Client: The site that interests me has a tyrosine on a strand, with acidic loops around it. It belongs to the C-terminal domain of human SAGA-associated factor 29, SGF29.

The target sequence is: GDYVARPGDKVAARVKAVDGDEQWILAEVVSYSHATNKYEVDDIDEEGKERHTLSRRRVIPLPQWKANPETDPEALFQKEQLVLALYPQTTCFYRALIHAPPQRPQDDYSVLFEDTSYADGYSPPLNVAQRYVVACKEPKKK

My starting design, a helical minibinder of 88 residues, is: GLQEILETLERIFRFMIKRGKRPETAIKEMRKFVRRALGDSEVGRELMRALRRRRAYARAKSPMSPEEIEELFEEMMEELQEIVDEFQ

The two are predicted to dock like this:
């Protein structure tokens, strides 16, 4: 709800690249200003950390704990639920459907990424750690 | 191995282009992967240097047509393969 991520926390951050591409990236919180209601986050960029100032709606805190399916089933996303998931071997999040939730706390989600190169619009199942799967925030329509 | 790294780089580029990302954005992610996978190795530095040049070219030519993007990809992957072949 009203949770504010703290310095050092990992987040999914929706940034606008040069020339207008928007993408959700893996980032780290530097600070949050209550006066402006904005985060400062650092991009995990190989060319040096790149800092962005972002409104709260552009920042989704990543889970800090693995949900246990037996004790915390309500904390898990369920099959067919739309999420943002970190695409394997990248630092970017994309829209995906849950294919299977983890059966044990150490297990990954299995997800189907949106992918127009496949006839049904989704990739084959890919595994993504629980920490890198968050609720999909869609921009509000104008 | 190095050949598996090239296959991963191809997947990253193709996936991001299919998602409508600009080539320079996809190449940035490719460089981040090379850094994580190969660190400060000589082959890693050569691959990152080549990708830096390709990113700069793509950024200067932006926006690129689908045909130009495919040409960039083919030339880039040939260059990366040549580098990998030298470090067999």
């Amino acid at each position: 709800g009203d949770y504010v991520a703290r310095p050092g926390d990992k987040v999914a951050a929706r940034v606008k690249a040069v020339d207008g591409d928007e993408q959700w990236i893996l980032a780290e919180v530097v600070s949050y200003s209550h006066a402006t209601n904005k985060y400062e986050v650092d991009d995990i960029d190989e060319e040096g950390k790149e800092r962005h100032t972002l409104s709260r709606r552009r920042v989704i805190p990543l889970p800090q704990w693995k949900a246990n399916p037996e004790t915390d089933p309500e904390a898990l996303f369920q099959k067919e639920q739309l999420v943002l998931a970190l695409y394997p071997q990248t630092t970017c999040f994309y829209r995906a459907l849950i294919h299977a939730p983890p059966q044990r706390p150490q297990d990954d989600y299995s997800v189907l990424f949106e992918d127009t190169s496949y006839a049904d619009g989704y990739s084959p199942p890919l595994n993504v750690a629980q920490r890198y799967v968050v609720a999909c925030k869609e921009p509000k329509k104008k | 191995g190095l050949q598996e790294i090239l296959e991963t780089l191809e997947r990253i580029f193709r996936f991001m282009i299919k998602r409508g990302k600009r080539p320079e954005t996809a190449i940035k992610e490719m460089r981040k992967f090379v850094r994580r996978a190969l660190g400060d190795s000589e082959v890693g530095r050569e691959l990152m240097r080549a990708l830096r040049r390709r990113r700069a070219y793509a950024r200067a030519k932006s926006p690129m047509s689908p045909e130009e993007i495919e040409e960039l990809f083919e030339e880039m992957m040939e260059e990366l393969q040549e580098i990998v072949d030298e470090f067999q």

Consultant: That tyrosine is the target's Y94, and binder residues F15 and R19 rest against it. Every structure and effect I describe is computed, with a model's rating of the predicted interface standing in for measurement. Each step is compared with the working design, the best variant up to that point.

Client: The first swap is F33S, on the binder's second helix, where the phenylalanine lies against target Q89. What happens?

Consultant: The predicted effect is probably negative, so F33 stays. The variant has no reliable placement on the target, which leaves the serine's contacts unknown. It may be too small to cover Q89 as the ring does.

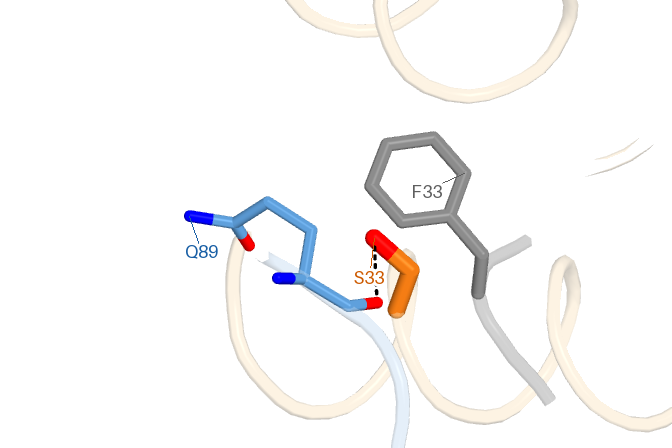
F33S beside target Q89, with the old side chain gray, the new one orange and target residues blue. The close-ups each come from a single predicted structure, whose polar contacts are dashed; the text goes by what most predictions agree on, which may be fewer bonds.

Client: What about F15Y+R22Y? F15, on the first helix, touches target Y87 and Y94. R22, in the following loop, contacts target D19 and forms a salt bridge with D21.

Consultant: This variant is expected to be a weaker binder and is set aside. Its position is uncertain. Losing a positive charge beside two aspartates could hurt, as could crowding a hydroxyl among the target's tyrosines.

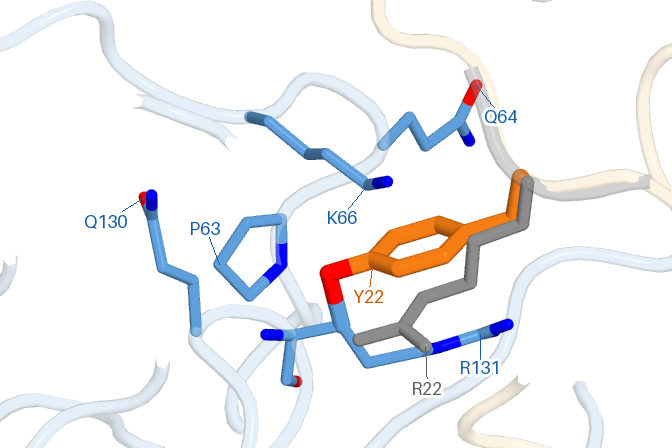
R22Y with the two binders superimposed, showing target P63, Q64, K66, Q130 and R131.

Client: E29, on the second helix, touches target C92 and hydrogen-bonds to the backbone and side chain of T91. How does E29Q fare?

Consultant: The predicted effect is about neutral, and E29 remains. Glutamine keeps both hydrogen bonds and sits against target T90 and T91, suggesting that hydrogen bonding matters more here than charge.

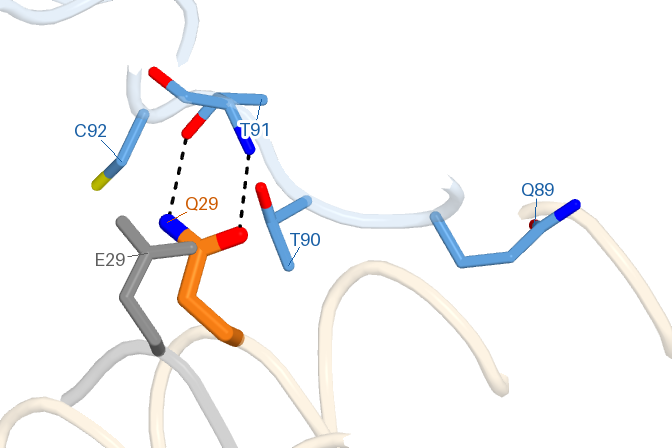
E29Q with target Q89, T90, T91 and C92.

Client: And F15I+K28F? F15 meets the two target tyrosines, while K28, on the second helix, forms salt bridges with target D43 and E50.

Consultant: The pair has a negative predicted effect and is dropped. No dependable arrangement emerges, but phenylalanine cannot pair with acids, and isoleucine lacks a flat face for the tyrosines. Either could be responsible.

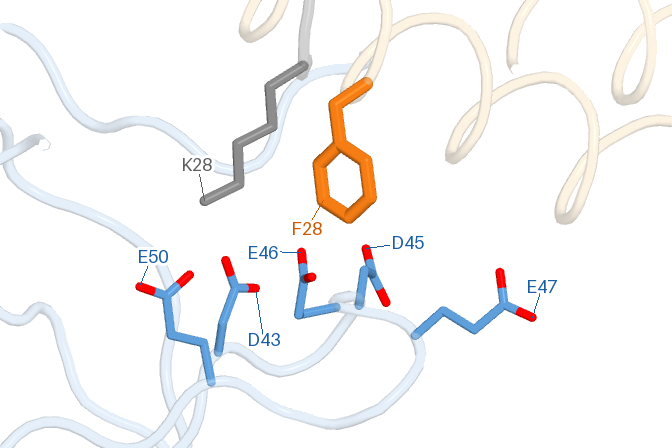
K28F with target D43, D45, E46, E47 and E50.

Client: I12N+M16Y changes the first helix. I12 leans on target T90, and M16 only grazes target Q23, C92 and Y94.

Consultant: That is expected to give a weaker binder, so neither swap is kept. The new contacts are too uncertain to read. Asparagine may give up a useful nonpolar contact, or tyrosine may not fit where the flexible methionine does.

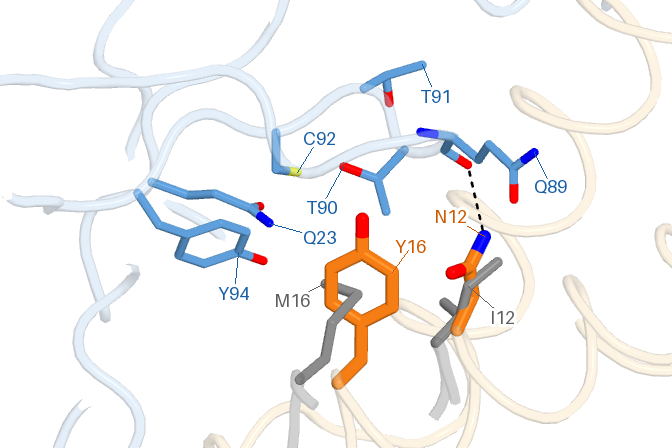
I12N+M16Y with target Q23, Q89, T90, T91, C92 and Y94.

Client: How about R11T+M16W, on the same helix? R11 just brushes target Q89, and M16 has those same light contacts.

Consultant: The predicted effect is negative, with no trustworthy pose, and the start remains the working design. Both aromatic replacements for M16 hint at limited room, though neither comes alone.

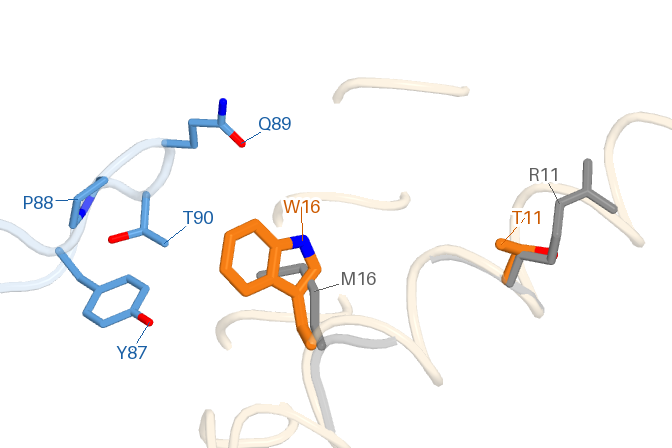
R11T+M16W with the two binders superimposed, showing target Y87, P88, Q89 and T90.

Client: Next is K18Y+K32H. K18, on the first helix, pairs with target D115 and hydrogen-bonds to S117. K32, on the second, pairs with target D43, touches E46, and hydrogen-bonds to T91 and the I44 backbone.

Consultant: A weaker binder is expected, so both lysines stay. The complex cannot be modelled with confidence. Plausibly, the rings cannot replace long, positively charged side chains beside the target's acids.

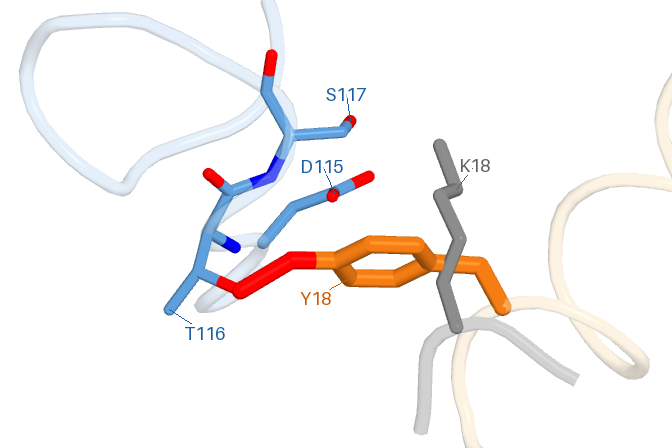
K18Y with target D115, T116 and S117.

Client: What of R19Q+R31I? R19, on the first helix, lies on target Y94 and hydrogen-bonds to the E114 backbone. R31, on the second, forms salt bridges with target E46 and E47.

Consultant: The predicted effect is large and positive, and this becomes the working design. Q19 keeps both of the arginine's interactions, while I31 makes no lasting target contact. Binder F15 gains target F113 and binder T25 gains target Q23, though binder K18 loses its salt bridge.

The contacts do not readily explain such a gain. Perhaps the smaller glutamine lets the helix settle better, but neither swap can be credited alone.

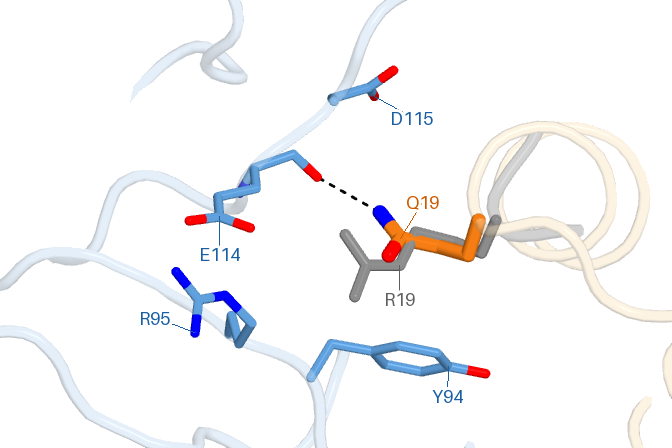
R19Q with target Y94, R95, E114 and D115.

Client: In this new background, F33 still rests on target Q89. What does F33S do here?

Consultant: It is expected to make a weaker binder, so F33 is retained. Serine hardly reaches Q89, and binder R36 loses its salt bridge to target D45. The ring probably both covers Q89 and steadies its neighbours, which fits the earlier, less certain result.

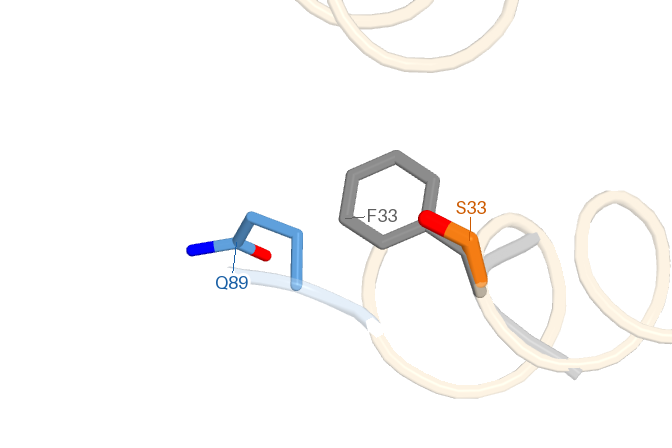
F33S with target Q89.

Client: Then Q19F+R35Y. Q19 holds target Y94 and the E114 backbone, and R35, on the second helix, pairs with target D45 and E47.

Consultant: The predicted effect is strongly negative, and the working design stands. F19 touches target Y94, E114 and D115 but cannot donate the hydrogen bond. Y35 only skims target D45, with both salt bridges gone. Either loss of polar contact could account for the drop.

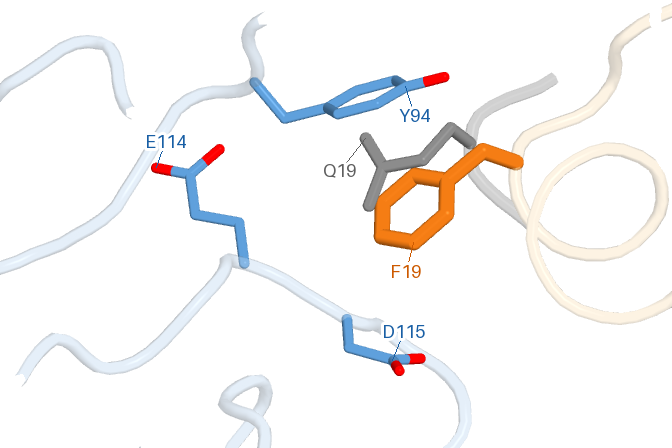
Q19F with target Y94, E114 and D115.

Client: What about K18R alone? At this point the lysine only rests against target S117.

Consultant: This one is expected to be a stronger binder, and R18 is carried forward. Arginine lies against target D115 and S117, forming a salt bridge with the first and a hydrogen bond with the second. Its longer reach and broad charged tip probably let it serve both at once.

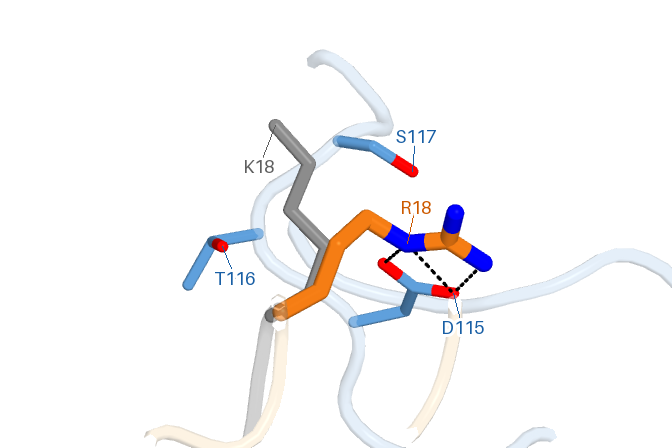
K18R with target D115, T116 and S117.

Client: And Q19W, replacing the glutamine that meets target Y94 and the E114 backbone?

Consultant: Essentially no change is predicted, so Q19 stays. Tryptophan touches target Y94 and R95 and keeps the backbone hydrogen bond, presumably through its ring NH, although binder R18 loses its bond to target S117. Bulk seems tolerable here when a donor comes with it.

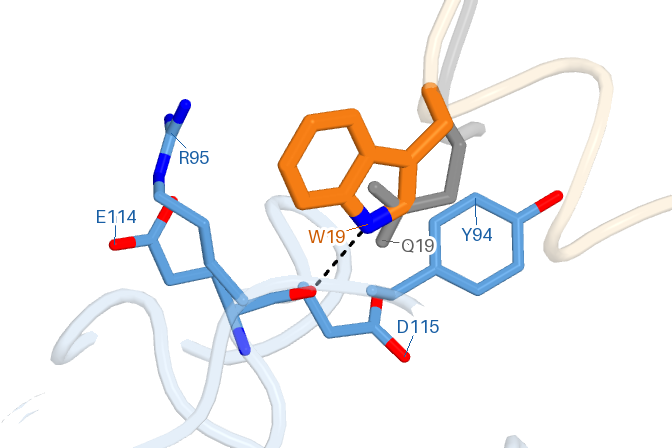
Q19W with target Y94, R95, E114 and D115.

Client: Q19I+F33Y changes that same glutamine along with the ring on target Q89. How does it compare?

Consultant: It is expected to be a much weaker binder and is not adopted. Y33 still meets Q89, while I19 touches target Y94 without bonding to E114. Arginine, glutamine and tryptophan all make that bond, and both variants lacking it fare badly. That suggests it matters, though each of those carries a second swap.

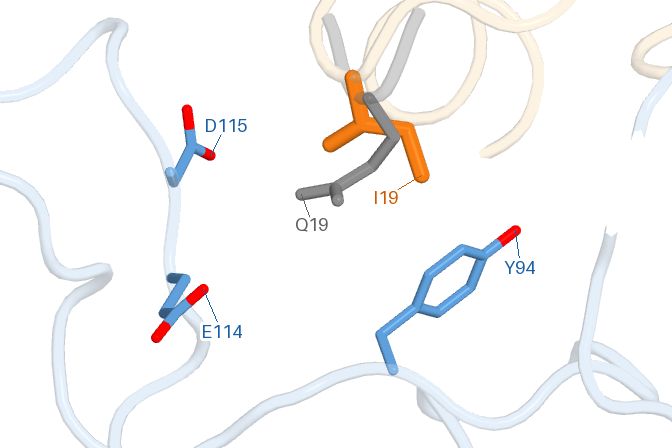
Q19I with target Y94, E114 and D115.

Client: What about K21H+F73L? K21, in the loop after the first helix, touches target D21 and hydrogen-bonds to the E22 backbone. F73, on the fourth helix, has no consistent contact with the target.

Consultant: The predicted effect is slightly positive, and both swaps join the working design. H21 sits against target Q23 and Y94 and hydrogen-bonds to the tyrosine, while binder R22 gains a salt bridge to target D19. L73 stays off the interface. Histidine looks the likelier contributor, but this step does not separate the two.

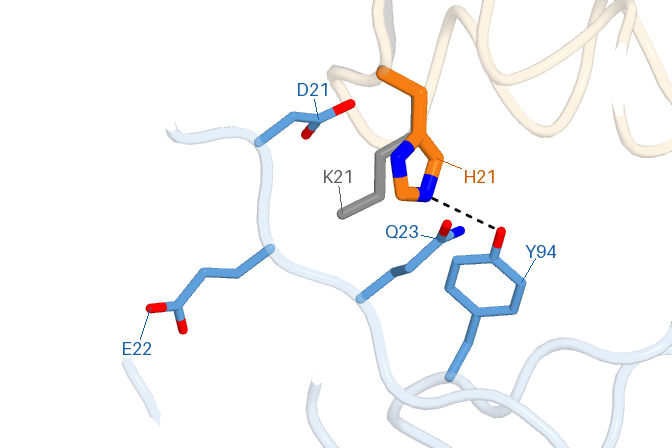
K21H with target D21, E22, Q23 and Y94.

Client: Which design ranks highest overall?

Consultant: The one carrying K18R+R19Q+K21H+R31I+F73L. Its interface is predicted with confidence, and it is expected to be a much stronger binder than the start.

Its sequence is: GLQEILETLERIFRFMIRQGHRPETAIKEMIKFVRRALGDSEVGRELMRALRRRRAYARAKSPMSPEEIEELLEEMMEELQEIVDEFQ

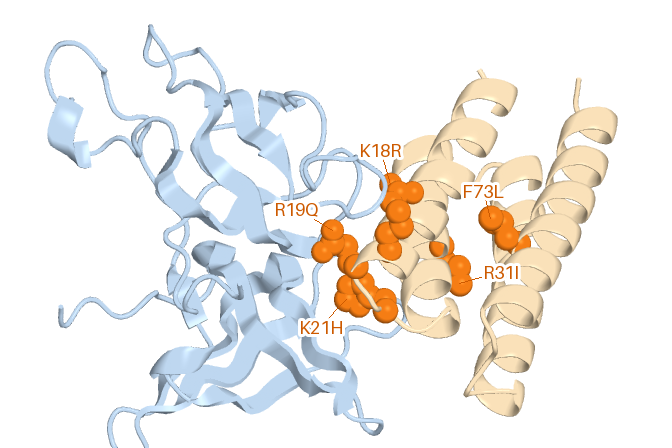
The final complex, with the target pale blue, the binder pale orange and side chains that differ from the start as orange spheres.

Client: So what does this target want from a binder?

Consultant: Around target Y94, the predictions favor phenylalanine at binder position 15, a hydrogen-bond donor such as glutamine at 19 and, tentatively, histidine at 21. Arginine is preferred to lysine at 18, facing target D115 and S117. Along target Q89 to T91, they favor the binder's nonpolar I12 and F33, with glutamate or glutamine at 29. The target's acidic patches are met by binder R22, K28, K32, R35 and R36, whereas position 31 can do without a charge.

They disfavor shrinking F33 to serine. On the less direct evidence of paired swaps, they also argue against removing the donor at 19, putting large rings at 16, and trading the positive residues at 18, 22, 28, 32 or 35 for aromatic ones.